# Editing a minibinder against cytidine deaminase

The target is cytidine deaminase: MTIESQLLEMLKQAAKDVSKNAYCRYSDFPVGAAVCGGSGKIYTGCNVENVSFGLTMCAERSAIFSAIAAGEKTIQAVVIFTPTESLTPPCGACRQVISEFGDDVQIVSFSNLNCSGPQSIQELLPSAFGTLNHSE

The starting minibinder is: GEVERILRRIRRIPFADQRRDLAAGLVLRYLREGRPELADRLAEAFAADEGDPGEAERVRRLAEVFAYMIHPEQIIRMALKRLRELAQ

Co-folded model of the target and the binder:
Amino acid sequence: MTIESQLLEMLKQAAKDVSKNAYCRYSDFPVGAAVCGGSGKIYTGCNVENVSFGLTMCAERSAIFSAIAAGEKTIQAVVIFTPTESLTPPCGACRQVISEFGDDVQIVSFSNLNCSGPQSIQELLPSAFGTLNHSE
Amino acid sequence: GEVERILRRIRRIPFADQRRDLAAGLVLRYLREGRPELADRLAEAFAADEGDPGEAERVRRLAEVFAYMIHPEQIIRMALKRLRELAQ
Repeated sequence: MTIESQLLEMLKQAAKDVSKNAYCRYSDFPVGAAVCGGSGKIYTGCNVENVSFGLTMCAERSAIFSAIAAGEKTIQAVVIFTPTESLTPPCGACRQVISEFGDDVQIVSFSNLNCSGPQSIQELLPSAFGTLNHSE
Repeated sequence: GEVERILRRIRRIPFADQRRDLAAGLVLRYLREGRPELADRLAEAFAADEGDPGEAERVRRLAEVFAYMIHPEQIIRMALKRLRELAQ
């Protein structure tokens, strides 16, 4: 499944806008994320850091949790923005969380200079925990 | 050397959990740079400083957890910024 161009541009703008709200005093590394729920509605989130590093919350999960709290049952797309030259793909935990809400979730990472082509969550996490329960 | 300078800065942190977090972030940095021998040196030297040989394994495990749970670049940037602040 491919992301429609107009939807992708809306998601990119939303991710970029929300990144300005990042709580990133410990890294100066703002990240924004925008997700499209199954309904077609857009939700956003940014990274929220903590002095205890393990309590840091990634932008992607923040956006997904907002979508679920609003009543979405599935996620169609996730767009991630960093104001850097290089791209920031989702971390392992975020890939696992994304895979919980759709088999073919489309993921795009972009920065000030670069944009990835869309990738399926299947390409990024082919052995998600949910698939560990294969029938015998 | 570099590991010794890192440990001098880590010692300035009064809270053990924050010391371990910083050590783990810097271990992750070395692993991501393809320098596992420095990652091992840092983990072992940190454990010696803490007076607990088991800390070396805990720091290595924590670096693995960090790499999974959070963008590795973000953790590394947090660790490096903290290290710079401790130098000033």

All structures and binding outcomes here are computed predictions, and none has been measured.

## D to E at position 21, M to I at position 78

The binder's D21 rests against target F53 and hydrogen-bonds to its backbone, while M78 touches target Y26, S27, E49 and F53. Is this mutant predicted to bind more strongly or more weakly than the starting design?

Much more weakly, and no reliable complex emerges. A longer acid or a branched side chain could each disturb the fit around F53.

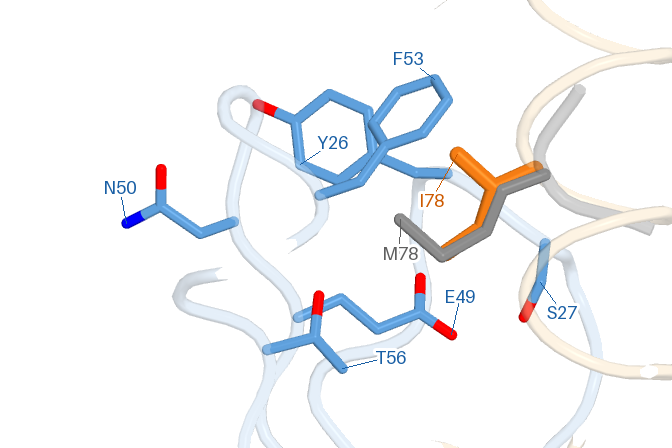
M to I at position 78 near target Y26, S27, E49 and F53, with the old side chain gray, the new one orange and target residues blue. The close-ups each come from a single predicted structure, whose polar contacts are dashed; a bond that most other predictions lack is treated as absent in the text.

## R to T at position 77

R77, in the binder's fifth helix, lies against target S27 and F29. How would threonine change the modelled interaction?

It would weaken it greatly, leaving the binder's placement uncertain. Threonine probably lacks the reach to cover this target loop, and it suits helices less well.

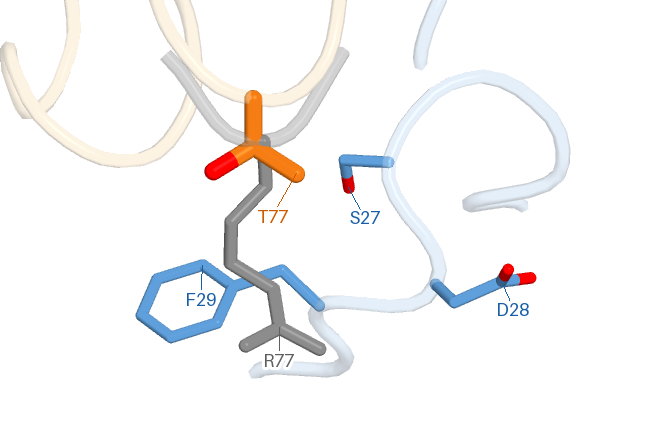
R to T at position 77, near target S27, D28 and F29.

## Y to P at position 68, Q to M at position 74

The binder's Y68 meets target G92 and A93 through packing and backbone hydrogen bonds. Q74 touches target F29 and hydrogen-bonds to E49. Would this mutant improve on the current lead?

No, it is a predicted setback. P68 keeps the backbone bonds without the packing. M74 touches target F29, N47 and E49 but forms no hydrogen bond. Either loss might outweigh a new contact between binder I70 and target G54.

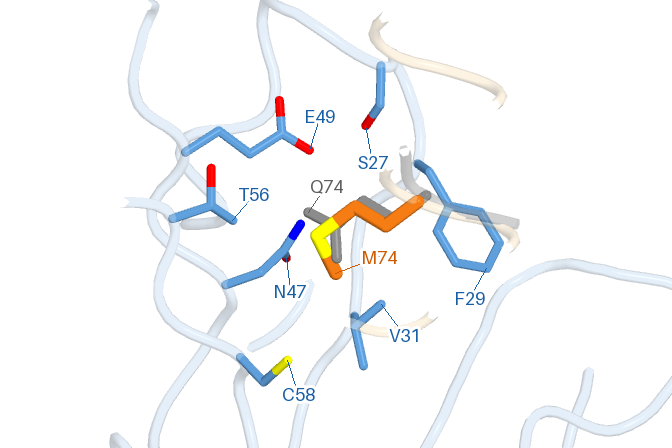
Q to M at position 74, near target F29, N47 and E49.

## Q to T at position 18, D to S at 21, Y to L at 68, M to T at 69

The binder's Q18 grazes target V51, D21 holds target F53, and Y68 and M69 engage target G92, A93 and R61. Do these edits improve predicted binding?

No, they make it much worse, with no dependable bound arrangement. Two contact patches change together, so the cause is unresolved.

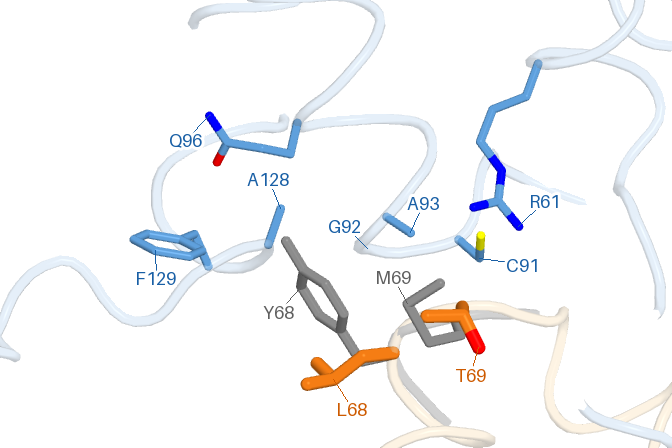
Y to L at position 68 and M to T at 69, near target R61, G92 and A93.

## I to V at position 13

I13 sits in a binder loop and makes no lasting target contact. What's the verdict on shortening it to valine?

Favourable: predicted binding improves, and this mutant becomes the current lead. V13 has no lasting contact either, so the contacts don't explain the gain.

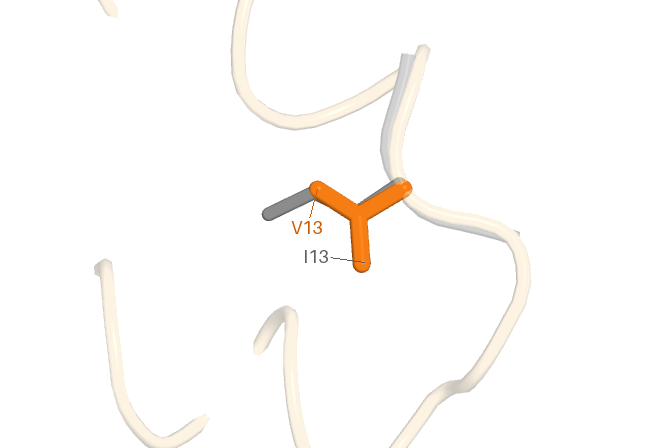
I to V at position 13, with no target residue close enough to show.

## D to T at position 21

D21, in the binder's second helix, touches target F53 and bonds to its backbone. Is the threonine mutant expected to be a stronger or weaker binder than the current lead?

Far weaker, and it cannot be placed with confidence. Threonine's hydroxyl probably cannot reproduce the hydrogen bonding of aspartate's carboxylate.

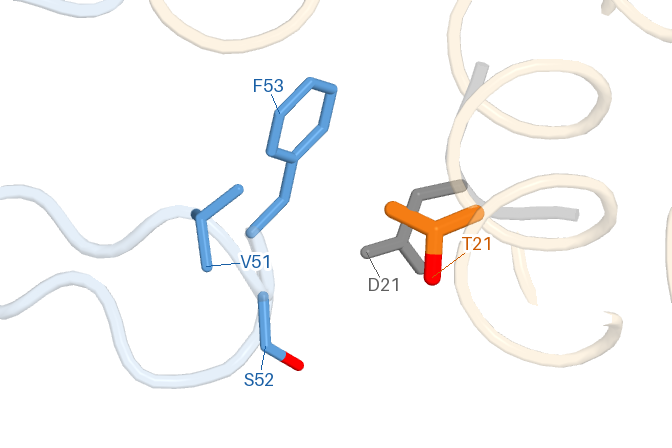
D to T at position 21, near target V51, S52 and F53.

## L to Y at position 22, H to V at 71, M to Q at 78, A to G at 79

The binder's L22 and A79 brush target F53, and M78 spans target Y26, S27, E49 and F53. H71 touches target T88 and P90 and hydrogen-bonds to E60 and the P89 backbone. How would these edits change the interaction?

They are predicted to weaken it sharply, leaving no credible complex. Glycine may loosen the fifth helix, but no edit can be singled out.

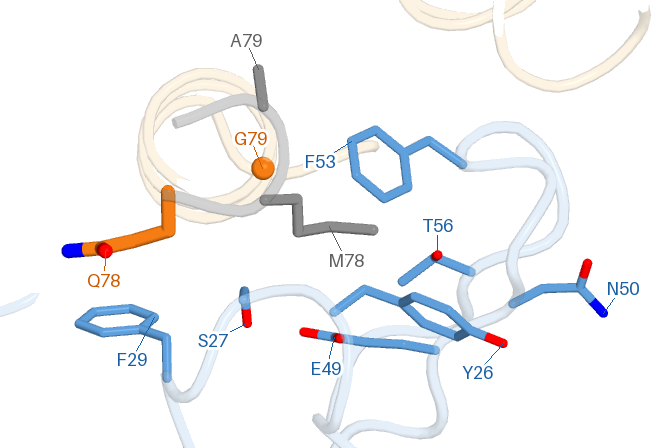
M to Q at position 78 and A to G at 79, near target Y26, E49 and F53.

## Q to T at position 74, R to Q at position 77

Both binder residues touch target F29. Q74 also bonds to target E49, and R77 reaches target S27. Would switching to this mutant be an improvement?

No, computed binding falls. T74 only skims the target and Q77 keeps just S27, although binder H71 gains target C58. The shorter side chains seem unable to hold F29 and E49.

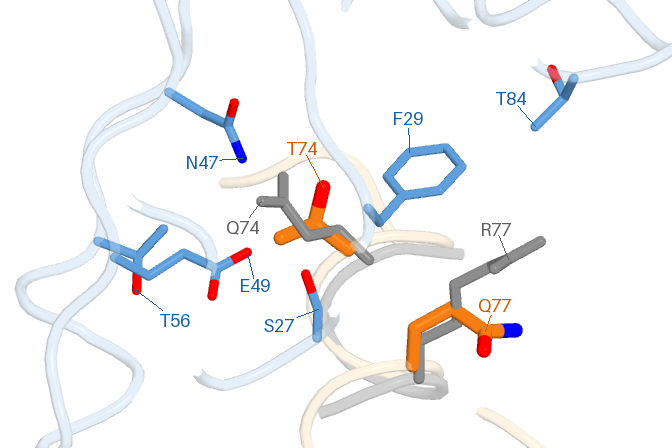
Q to T at position 74 and R to Q at 77, near target S27, F29 and E49.

## F to D at position 15, G to A at 25, H to P at 71, R to E at 84

Of these binder residues, only H71 steadily engages the target, touching T88 and P90 and bonding to E60 and the P89 backbone. Do the edits improve predicted binding?

Yes, and all four carry forward. P71 keeps target T88 without the hydrogen bonds, while binder A25 and L22 now press on target F53. Alanine may steady its helix and proline stiffen its loop, but their contributions cannot be separated.

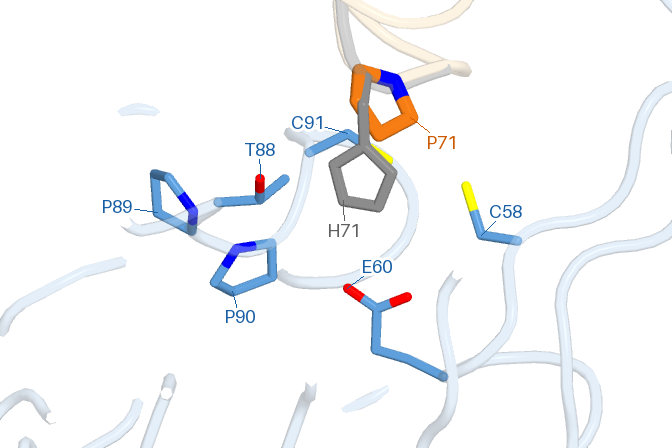
H to P at position 71, near target E60, T88, P89 and P90.

## Y to T at position 68

In the current lead, Y68 lies against target G92, A93 and F129, with backbone bonds to the first two. What's the verdict on threonine?

Unfavourable, with far weaker predicted binding. The backbone bonds survive and binder P71 gains target C91, but position 68 loses its packing and binder M69 loses target A93. Backbone bonding alone appears insufficient here.

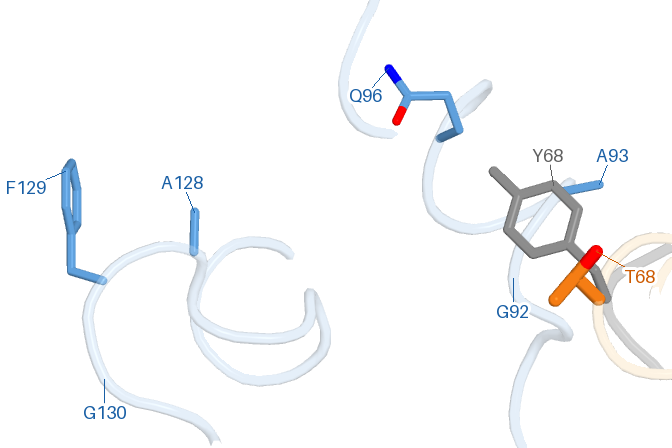
Y to T at position 68, near target G92, A93 and F129.

## Q to R at position 18, L to Y at 22, I to V at 75, A to V at 79

The binder's Q18 grazes target V51. L22 and I75 rest on target F53, which A79 only brushes. Is this mutant predicted to be stronger or weaker?

Neither: it is about on par, so the current lead stays. R18 touches and hydrogen-bonds to target V51 and S52, binder R32 forms a salt bridge with target E136, and the F53 contacts persist. The new polar bonds may merely replace bonds to water.

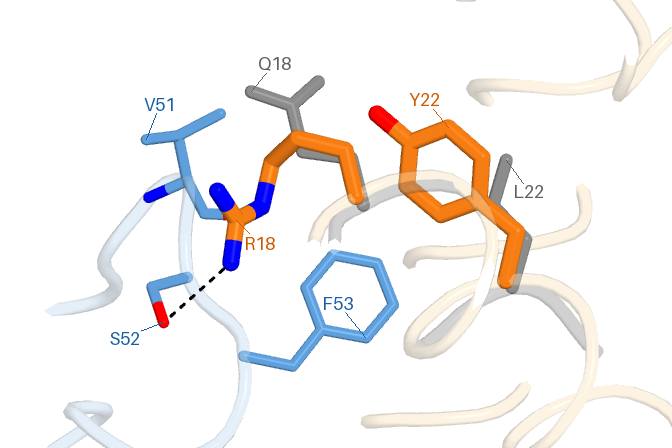
Q to R at position 18 and L to Y at 22, near target V51, S52 and F53.

## D to V at position 21, Y to W at 68, M to Y at 69, M to D at 78

The binder's D21 and M78 flank target F53, while Y68 and M69 meet target G92, A93 and R61. How would replacing all four change the modelled interaction?

It would weaken it severely, with no trustworthy placement. Valine cannot make aspartate's side-chain hydrogen bond, which is one plausible cause among several.

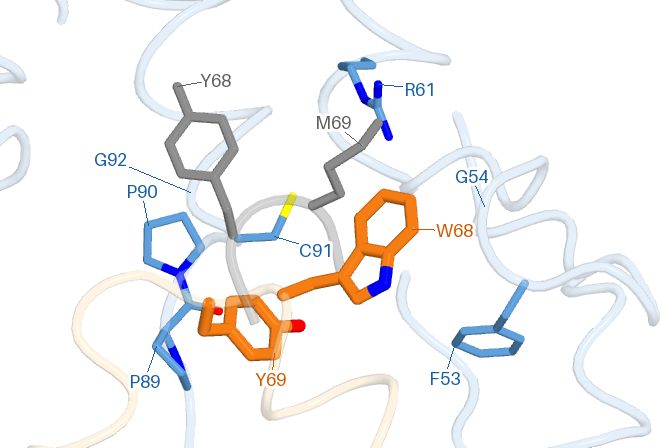
Y to W at position 68 and M to Y at 69, near target R61, C91 and G92.

## R to A at position 61, M to F at position 69

The binder's own R61 has no lasting target contact. M69, also in the fourth helix, touches target A93 and bonds through its backbone to target R61. Would this mutant improve on the current lead?

Yes, it is a predicted improvement, and both edits are kept. F69 has the same partners and A61 has none. The ring might fit more snugly, but the contacts don't reveal which edit helps.

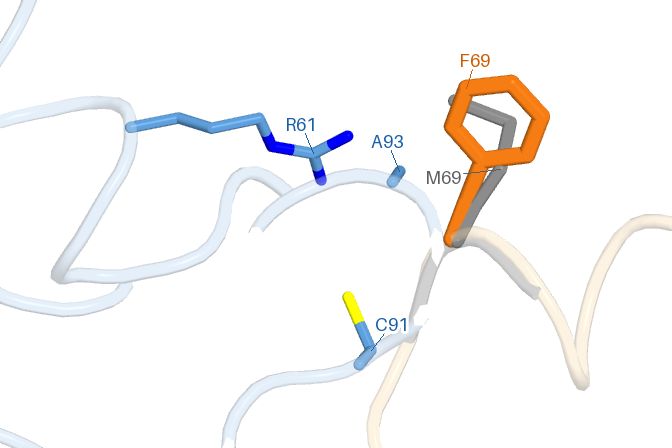
M to F at position 69, near target R61, C91 and A93.

## F to G at position 69, M to I at position 78

The binder's F69 engages target A93 and R61, and M78 touches target Y26, S27, E49 and F53. Do these edits improve predicted binding?

No, it becomes far worse, and the complex is uncertain. Glycine removes a side chain and may loosen the helix, though isoleucine could also contribute.

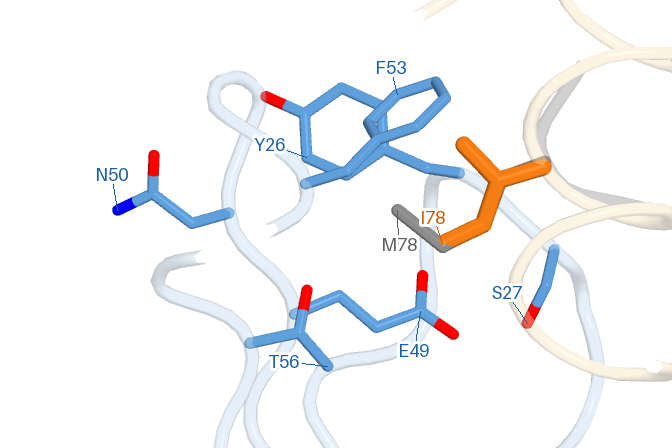
M to I at position 78, near target Y26, S27, E49 and F53.

## E to Q at position 73, Q to F at position 74

Both binder residues lean on target F29, and Q74 hydrogen-bonds to target E49. What's the verdict on this pair?

Unfavourable: computed binding drops steeply. Q73 bonds to target T88, and F74 touches target F29, V31 and T88. Binder P71 gains target C91, and A79 gains target F53. These additions may not repay losing the E49 bond and position 73's contact with F29.

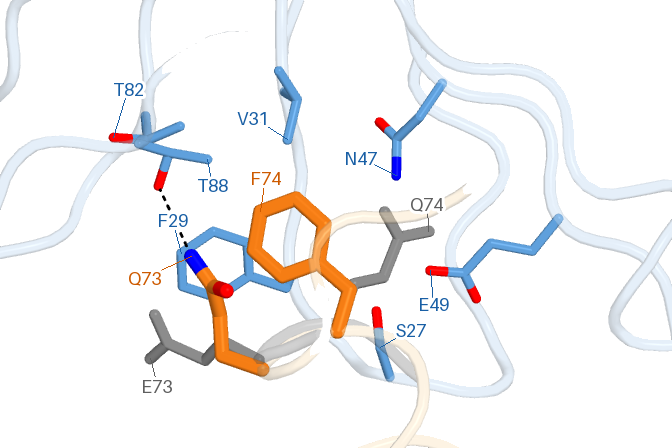
E to Q at position 73 and Q to F at 74, near target F29, V31, E49 and T88.

## D to K at position 21

The binder's D21 still touches target F53 and bonds to its backbone. Is the lysine mutant predicted to be stronger or weaker?

Much weaker. K21 bonds to target S52 instead, and binder L22 loses F53. Together with the threonine result, this suggests the site needs aspartate's short, hydrogen-bond-accepting side chain.

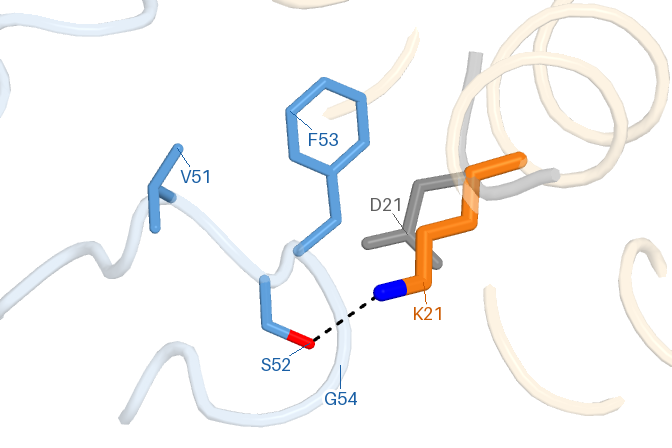
D to K at position 21, near target S52 and F53.

## M to A at position 78

The binder's M78 spans target Y26, S27, E49 and F53. How would trimming it to alanine change the modelled interaction?

It likely wouldn't change it, and the current lead keeps methionine. A78 still touches all of these but E49, so a long side chain seems dispensable here.

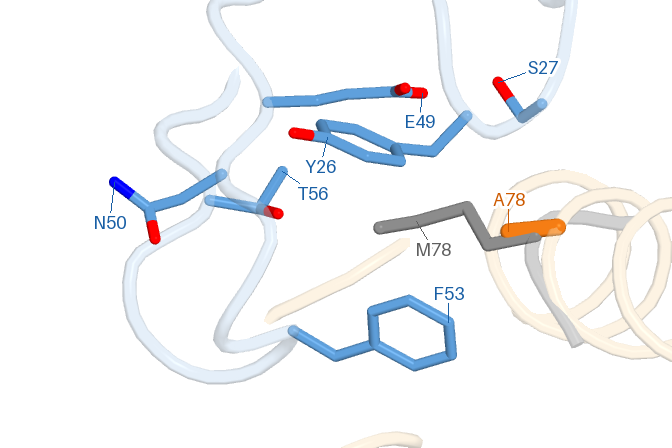
M to A at position 78, near target Y26, S27, E49 and F53.

## R to E at position 77

The binder's R77 covers target S27 and F29. Would swapping in glutamate improve the current lead?

No, it is a large predicted setback. E77 keeps only S27, and binder E73 also loses F29. Binder K81 gains target S27 but loses its bond to the target R25 backbone. As with threonine and glutamine, shorter reach may matter, and target D28 may also repel the acid.

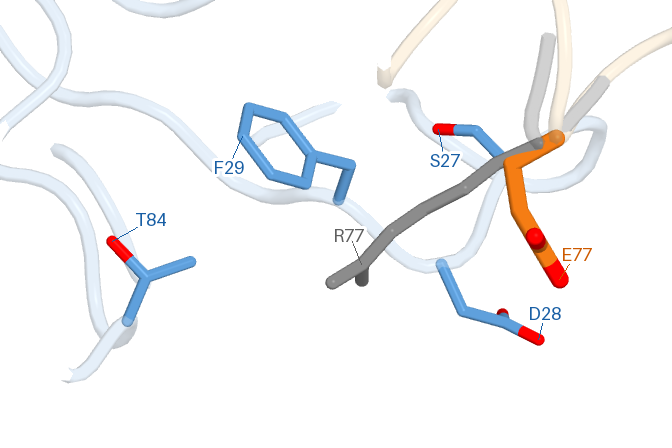
R to E at position 77, near target S27, D28 and F29.

## Q to N at position 18, Y to Q at 68, I to K at 75, K to Y at 81

The binder's Q18 touches target V51, Y68 meets target G92 and A93, and I75 rests on target F53. K81 forms a salt bridge with target D28 and bonds to the R25 backbone. Do these edits improve predicted binding?

No, they make it far worse, with no convincing complex. Losing the ring, breaking the salt bridge and placing a charge beside F53 could all contribute.

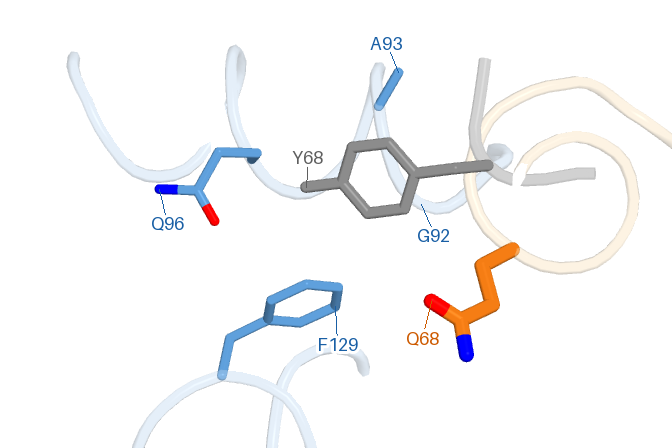
Y to Q at position 68, near target G92, A93 and F129.

## What this target wants from a binder

The best design is: GEVERILRRIRRVPDADQRRDLAAALVLRYLREGRPELADRLAEAFAADEGDPGEAERVRALAEVFAYFIPPEQIIRMALKRLEELAQ

It carries V13, D15, A25, A61, F69, P71 and E84, and is predicted to bind far better than the start, with a confidently modelled interface.

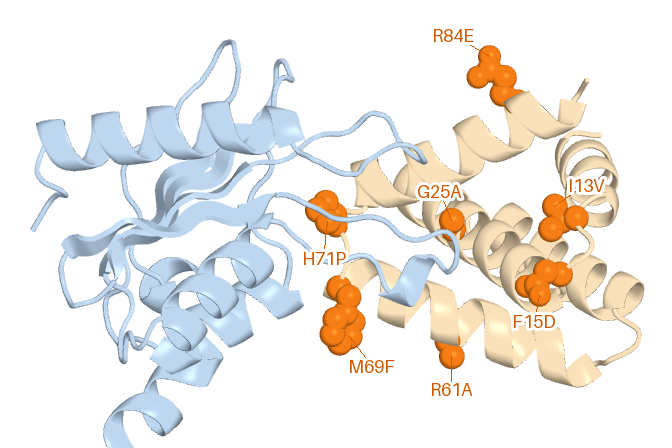
The final complex, with the target pale blue, the binder pale orange and side chains that differ from the start as orange spheres.

The predictions favour surrounding target F53 with hydrophobic binder residues, including L22, F66 and I75, while an aspartate at position 21 bonds to its backbone. Nearby, position 78 accepts either methionine or alanine.

Along the target loop from R25 to F29, they favour a long, positive arginine at binder position 77. Q74, bonding to target E49, and K81, pairing with target D28, also look worth keeping, though neither is edited alone.

At target G92 and A93, they favour backbone bonds supported by tyrosine packing at binder position 68. Phenylalanine at 69 and proline at 71 fit alongside, though each arrives with other edits.

The predictions argue against replacing binder D21, shrinking Y68, or putting a short or acidic residue at 77. Extra contacts elsewhere do not reliably make up for such losses.